# Recognition of an AprI/Inh family inhibitor by a minibinder

The target was an AprI/Inh family metalloprotease inhibitor from Roseibium album, possibly a single domain of the full protein.

Target sequence: MERGIPGEWNLKATDSVLSCRVKVSGKKQDREGRATGFGCIGLDNFLMVERWKREKGRVEFFRFADDRPVARVYRVSRDEFQGELLPSGREIVLKVAIRTR

Its site combined exposed backbone from Gly37 to Cys40, hydrophobic side chains (Ile41, Leu47, Met48 and Phe64) and charged ones (Asp44, Arg63, Asp66 and Arg68). The binder had 84 residues.

Starting design: QDVGKETKDGLTYNLGENKDLFERMKSDEPEIKEFFKEHGVIFDEKNLTLTFPKSEIKGKSITELNNKLEKILKEVFRKFLKKQ

Modelled complex:
């Protein structure tokens, strides 16, 4: 069963120990919404993330006051997306952080 | 440069990856510099660095300083950065 993008995720850069928590707001079927990062200092432009957009399996994140994406990820499993920070190209993994009961 | 570096002046963070945002706020640099100073951080606009002086480091963990810096940066961007 495919998980939608709304929820809480851990974003981790594969080239370091740095990770942060990302809360993606909205409903499963939404194609866009708000996003908030906590502990994201040191993750390039992702520090100011505020929005997300989805097209099929591609998800892009956007920072405050900018229409250029700061991260682009693609689904690799139910609980995981992989991709890169932009424009740097630093590889990242976005993995589900919270199991909802 | 994800973490701050200890120097003889204190703990210094490089802001180079946010250079485009600081360029967009160039006209507000004096106010931005004062805002950082009010929060105990020295902004070097030439080198795009923020420094916690040694007096601000005492008794604090690196995690506490990183969290403080993240909060201050977000406040600066929200206060001075204008939407397109």
């Amino acid at each position: 069963m495919e998980r939608g993008i709304p929820g809480e995720w851990n974003l981790k850069a594969t080239d370091s120990v740095l990770s942060c928590r990302v809360k993606v707001s909205g409903k499963k079927q939404d194609r866009e919404g708000r996003a908030t990062g906590f502990g994201c200092i040191g993750l390039d432009n992702f520090l100011m993330v505020e929005r997300w957009k989805r097209e099929k399996g591609r998800v892009e994140f956007f920072r405050f006051a900018d229409d250029r994406p700061v991260a682009r990820v693609y689904r690799v499993s139910r609980d995981e997306f992989q991709g890169e920070l932009l424009p740097s190209g630093r590889e990242i993994v976005l993995k589900v952080a919270i199991r909802t009961r | 440069q994800d973490v701050g570096k200890e120097t003889k002046d204190g703990l210094t963070y490089n802001l180079g990856e946010n250079k485009d945002l600081f360029e967009r706020m160039k006209s507000d640099e004096p106010e931005i510099k004062e805002f950082f100073k009010e929060h105990g951080v020295i902004f070097d606009e030439k080198n795009l660095t923020l420094t916690f002086p040694k007096s601000e480091i005492k008794g604090k963990s690196i995690t506490e300083l990183n969290n403080k810096l993240e909060k201050i940066l977000k406040e600066v961007f929200r206060k001075f950065l204008k939407k397109q």

All structures and binding outcomes described here were predicted by computation rather than measured. Each candidate was made from, and compared with, the best design so far, called the working design.

## Asp2Ala + Leu69Ile + Glu70Asp

This candidate's affinity was estimated to be far lower than the starting design's, and no reliable pose emerged. In the binder's third helix, Leu69 had rested on target Ile41, while Glu70 had hydrogen-bonded to the backbone of target Gly39 and Cys40. Loop residue Asp2 had made no lasting contact. The shorter aspartate may have fallen short of that backbone, although the mutations were not separated.

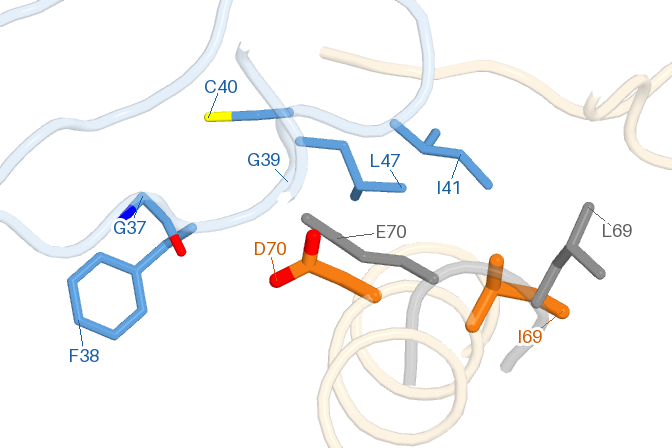
Glu70Asp and Leu69Ile near target Gly39, Cys40 and Ile41, with old side chains gray, new ones orange and target residues blue. Here and below, any dashes link polar atoms that lie close in one sampled model; some don't hold up in repeat predictions, and the text doesn't count them.

## Leu21Ile + Leu73Phe + Lys82Asn

Predicted binding with these mutations worsened, and the binder could not be placed with confidence. Leu21, in its first helix, had lain against target Arg63 and Leu73, in its third, against target Leu47; loop residue Lys82 had only grazed target Ala65. Both leucine replacements preserved hydrophobicity but altered shape, which may have spoiled the fit.

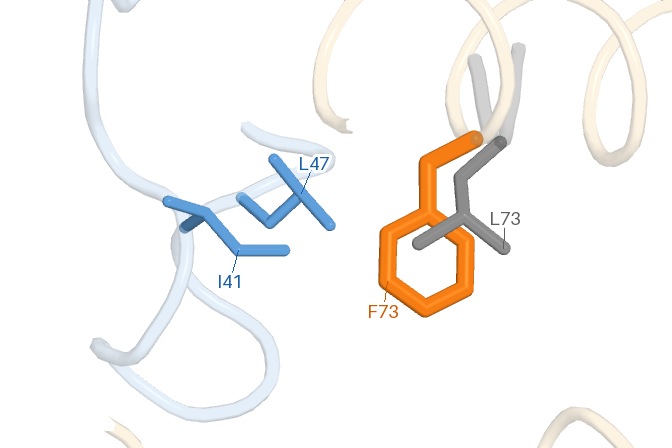
Leu73Phe beside target Ile41 and Leu47.

## Glu70Phe + Lys83Asn

Should the binder carry this pair, its affinity was expected to fall sharply. No dependable pose was found. Phenylalanine could not supply Glu70's hydrogen bonds, and neutral asparagine could not reproduce the salt bridge from Lys83, in the binder's tail, to target Glu50. Either loss might have contributed.

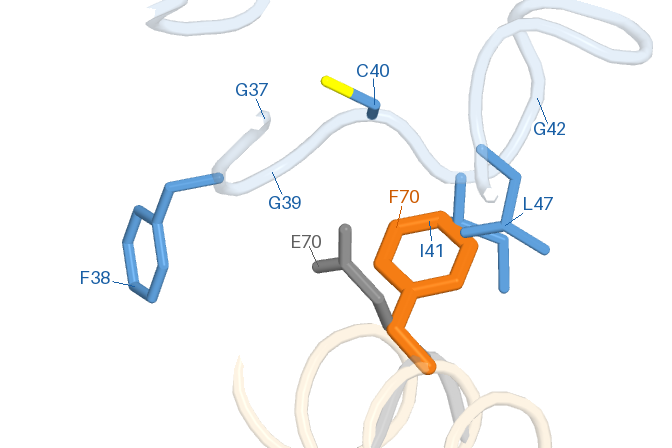
Glu70Phe, laid onto the earlier pose, near target Gly39, Cys40 and Leu47.

## Glu17Gly + Asn18Phe + Asp20Glu

Relative to the working design, these mutations made the modelled interaction stronger. Gly17 removed a binder carboxylate from beside target Asp44, and Phe18, in the same loop, settled against target Asp44 and Leu47, where asparagine had made only glancing contacts. In the first helix, Glu20 kept a salt bridge to target Arg63, lost the one to Arg68, and no longer crowded Asp66.

Binder Phe77 and Arg78 also gained contact with target Phe64, though some contacts elsewhere disappeared. Less repulsion and more packing plausibly helped. All three mutations were carried forward.

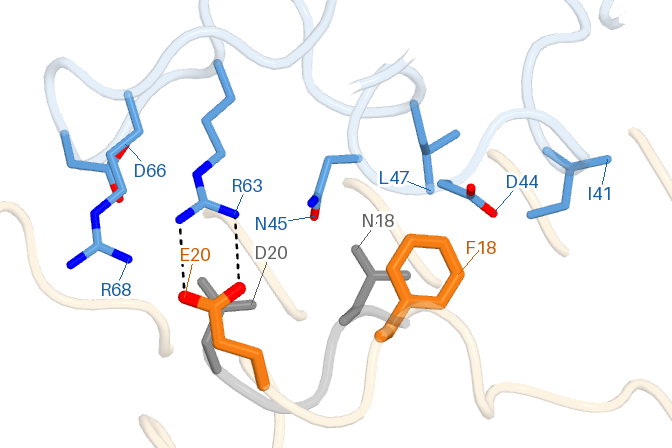
Asp20Glu and Asn18Phe near target Asp44, Leu47, Arg63 and Arg68.

## Leu21Pro

The Leu21Pro variant's affinity was estimated to be higher than the working design's. Leucine had by then packed against target Met48, whereas proline only brushed Asn45, Met48 and Arg63. Binder Gln84 also lost a backbone hydrogen bond to target Ala65. The contacts did not explain the gain, but proline may have steadied the start of the first helix. It was retained.

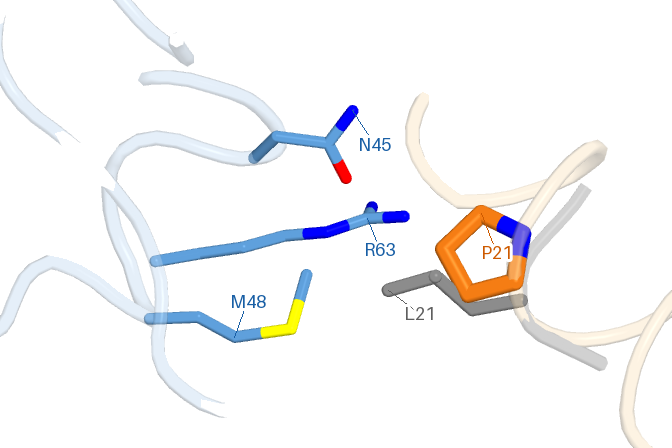
Leu21Pro near target Asn45, Met48 and Arg63.

## Asp2Lys

Computed binding with Asp2Lys held about level. Binder Asp2 had come to lie against target Leu18 and Gly42, while lysine found no steady partner. Those contacts apparently mattered little, and the working design stayed unchanged.

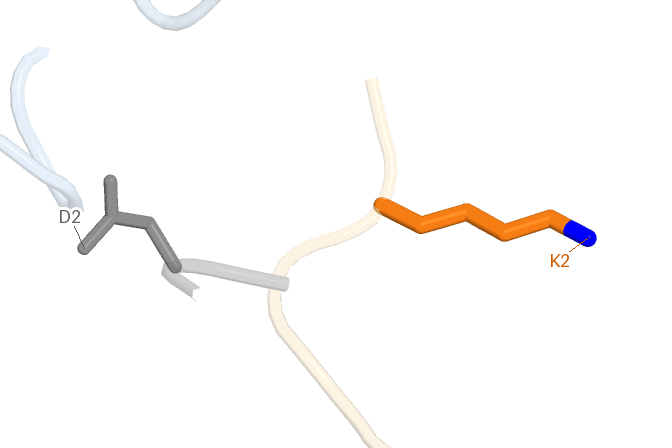
Asp2Lys, with the old binder laid onto the new pose and no target residue close enough to draw.

## Glu20Asp + His39Gln + Glu70Gln

With this combination, affinity was expected to drop steeply, and the pose became uncertain. Binder Glu20 had been bridging both Arg63 and Arg68 of the target, whereas His39, in the second helix, had no regular contact. Shortening one interface carboxylate and neutralizing another, Glu70, offered two possible causes.

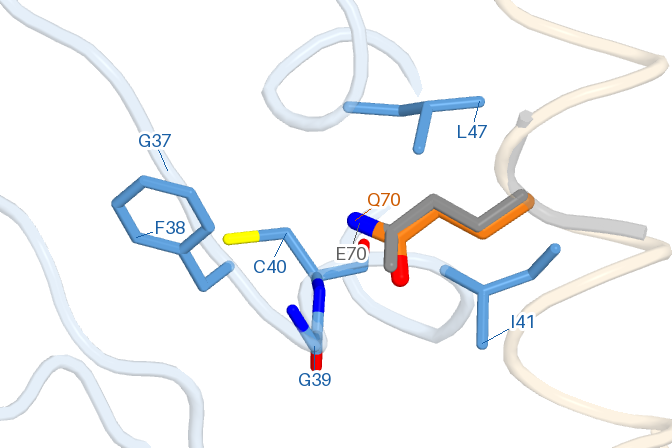
Glu70Gln, laid onto the earlier pose, beside target Gly37 to Ile41 and Leu47.

## Glu70Lys

Compared with the working design, Glu70Lys made the predicted interaction far weaker, leaving no trustworthy pose. Glutamate can accept hydrogen bonds from backbone NH groups, as it presumably did at target Gly39 and Cys40. Lysine's ammonium group can only donate them, which probably made it a poor partner for this loop.

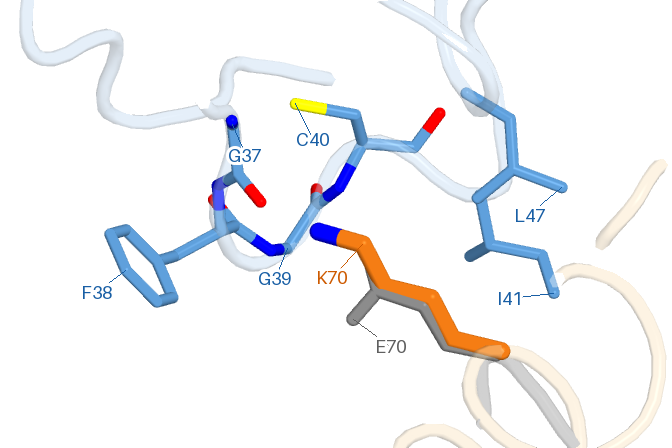
Glu70Lys, laid onto the earlier pose, near target Gly39, Cys40 and Leu47.

## Phe77Tyr

This variant's affinity was estimated to be much lower than the working design's. From the binder's third helix, Phe77 had packed against target Leu47, Met48 and Phe64; tyrosine kept only Met48 and met Arg63 instead. Binder Lys74 lost target Leu47 and Leu81 lost Ala65, and new contacts from Val3 and Lys82 did not compensate. The added hydroxyl seemingly displaced the ring from its nonpolar seat.

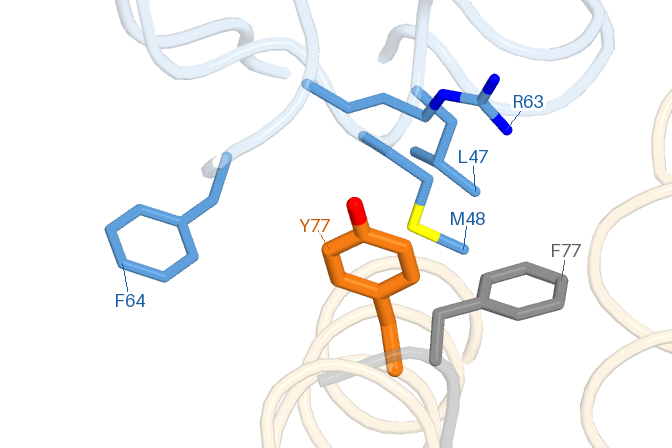
Phe77Tyr among target Leu47, Met48, Arg63 and Phe64.

## Phe18Gln + Lys74Gln + Leu81Val

Modelled binding with these mutations worsened greatly, and no convincing pose remained. Binder Phe18 and Lys74 had both touched target Leu47, Lys74 had also hydrogen-bonded to the backbone of target Gly37, and Leu81 had covered target Ala65. Polar or shorter replacements may have weakened any of these contacts.

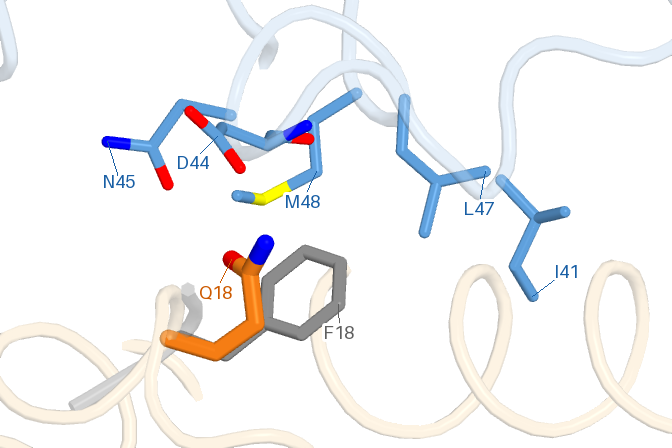
Phe18Gln, laid onto the earlier pose, near target Asp44 and Leu47.

## Phe77Ala + Lys83Leu

Were the binder to carry this pair, its affinity was expected to fall markedly. Its placement was unresolved. Alanine lacked the bulk to cover Phe77's hydrophobic patch, and leucine removed a positive charge that had lain against target Asp66. The missing ring was a likely cause, but was not tested alone.

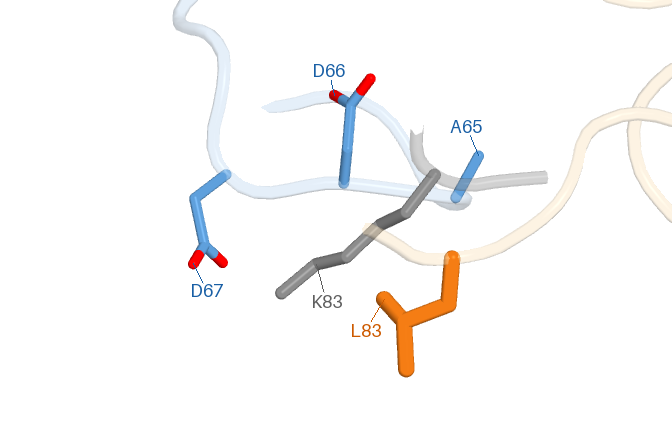
Lys83Leu, laid onto the earlier pose, beside target Ala65, Asp66 and Asp67.

## Asp2His + Phe18Ser

Against the working design, this pair made the computed interaction much weaker, with no secure pose. Since binder position 2 had tolerated lysine, suspicion fell more on the small, polar Ser18, which could hardly replace phenylalanine's packing on target Asp44 and Leu47.

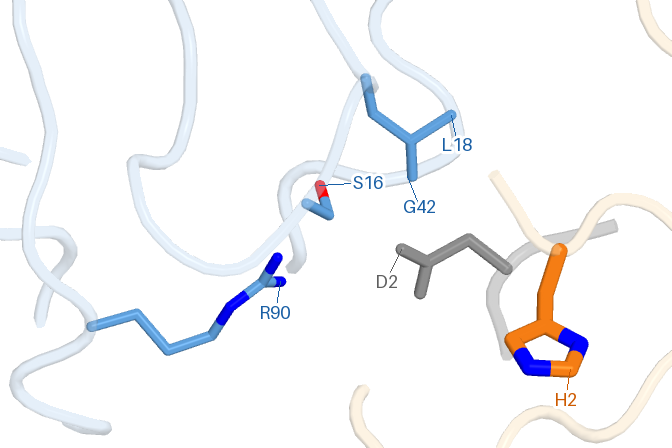
Asp2His, laid onto the earlier pose, near target Leu18 and Gly42.

## Glu70Gln

With Glu70Gln alone, affinity was estimated to be lower than the working design's. Glutamine still touched target Leu47, but lost the packing on Gly39 and the hydrogen bonds to the Gly39 and Cys40 backbone. Because the two side chains are nearly the same size, the result suggested that the carboxylate itself mattered.

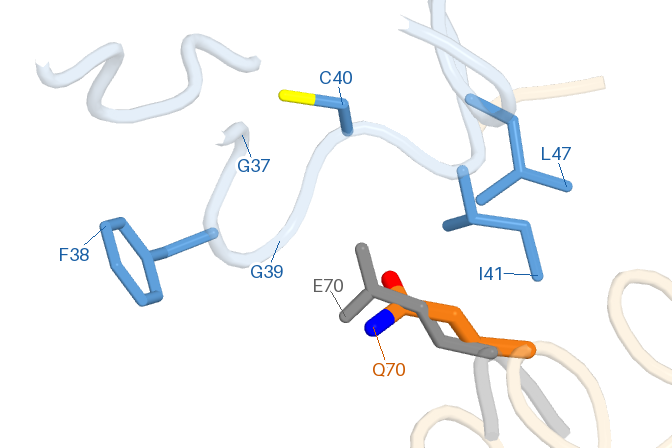
Glu70Gln beside target Gly39, Cys40 and Leu47.

## Gly16Gln + Phe18Leu

Predicted binding with this pair improved. Binder position 16 made no lasting contact before or after. Leucine at neighboring position 18 stayed against target Asp44 but gave up Leu47, while binder Val3 gained contact with the target's Leu18. An aromatic ring was evidently unnecessary, though the source of the gain was unclear. Both mutations were kept.

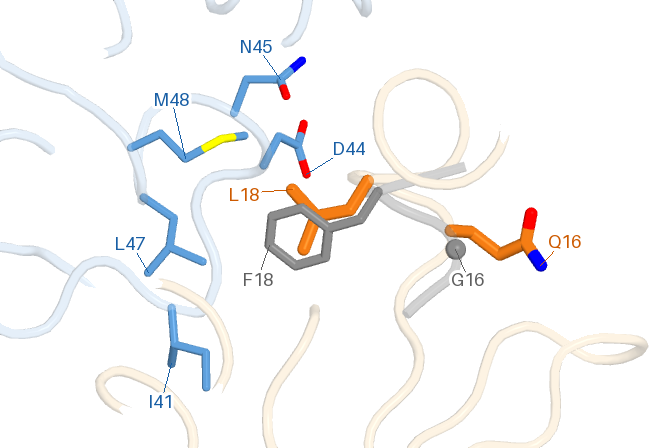
Phe18Leu and Gly16Gln, with target Asp44, Asn45 and Leu47.

## Glu20Asp + Pro21Leu + Arg78Lys

If the binder carried these mutations, its affinity was expected to fall substantially. Asp20 preserved the salt bridges to target Arg63 and Arg68 but sat near the like charge of Asp66. Leu21 leaned on target Arg63, whereas proline had settled on Met48. Lys78, in the third helix, lost arginine's contact with target Phe64. Binder Phe77 also left Phe64, and Leu81 and Lys83 lost target Ala65 and Asp66, suggesting that this whole edge had loosened.

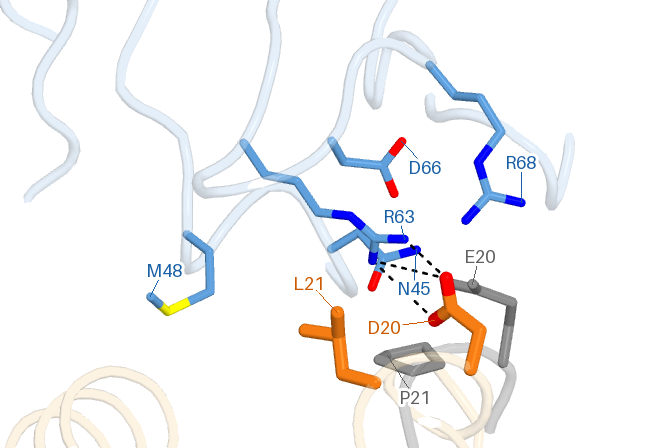
Glu20Asp and Pro21Leu near target Met48, Arg63, Asp66 and Arg68.

## Leu15Met + Glu38Lys + Ser61Thr

Relative to the working design, these mutations made the modelled interaction stronger. Binder positions 15 and 61 lay in loops and 38 in the second helix, and none steadily touched the target before or after. Binder Leu18 gained contact with target Asn45, so any benefit was probably indirect. All three were retained.

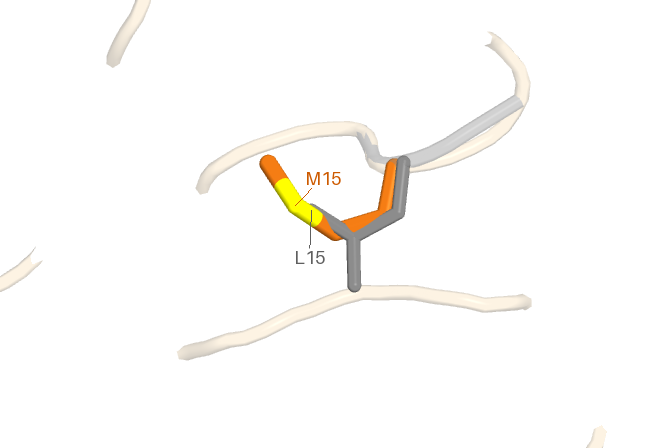
Leu15Met, with no target residue close enough to draw.

## The final design and the target's preferences

That last candidate was the best overall, with a confidently modelled interface and predicted binding far better than at the start. It carried Leu15Met + Gly16Gln + Glu17Gly + Asn18Leu + Asp20Glu + Leu21Pro + Glu38Lys + Ser61Thr.

Final design: QDVGKETKDGLTYNMQGLKEPFERMKSDEPEIKEFFKKHGVIFDEKNLTLTFPKSEIKGKTITELNNKLEKILKEVFRKFLKKQ

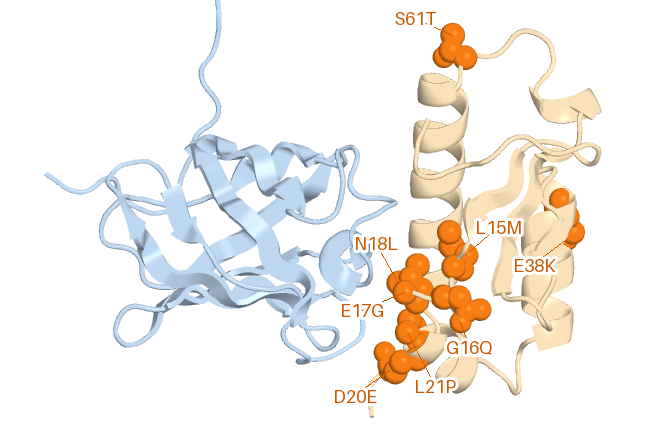
The final complex, with the target pale blue, the binder pale orange and side chains that differ from the start as orange spheres.

The predictions favored an interface built on the binder's third helix. Single mutations supported glutamate at 70, to hydrogen-bond with the backbone of target Gly39 and Cys40, and phenylalanine at 77, to cover target Leu47, Met48 and Phe64. On less direct evidence, they favored keeping Leu69 and Leu73 against target Ile41, Lys74 reaching the target's Gly37 backbone, and Arg78 on target Phe64.

Elsewhere on the binder, they favored proline at 21 and, only in combination with other changes, a sizable hydrophobic residue at 18 and glutamate at 20 facing target Arg63 and Arg68. They argued most clearly against replacing the carboxylate at 70 or adding a hydroxyl at 77, and more tentatively against polar residues at 18 and acidic side chains close to target Asp44 or Asp66.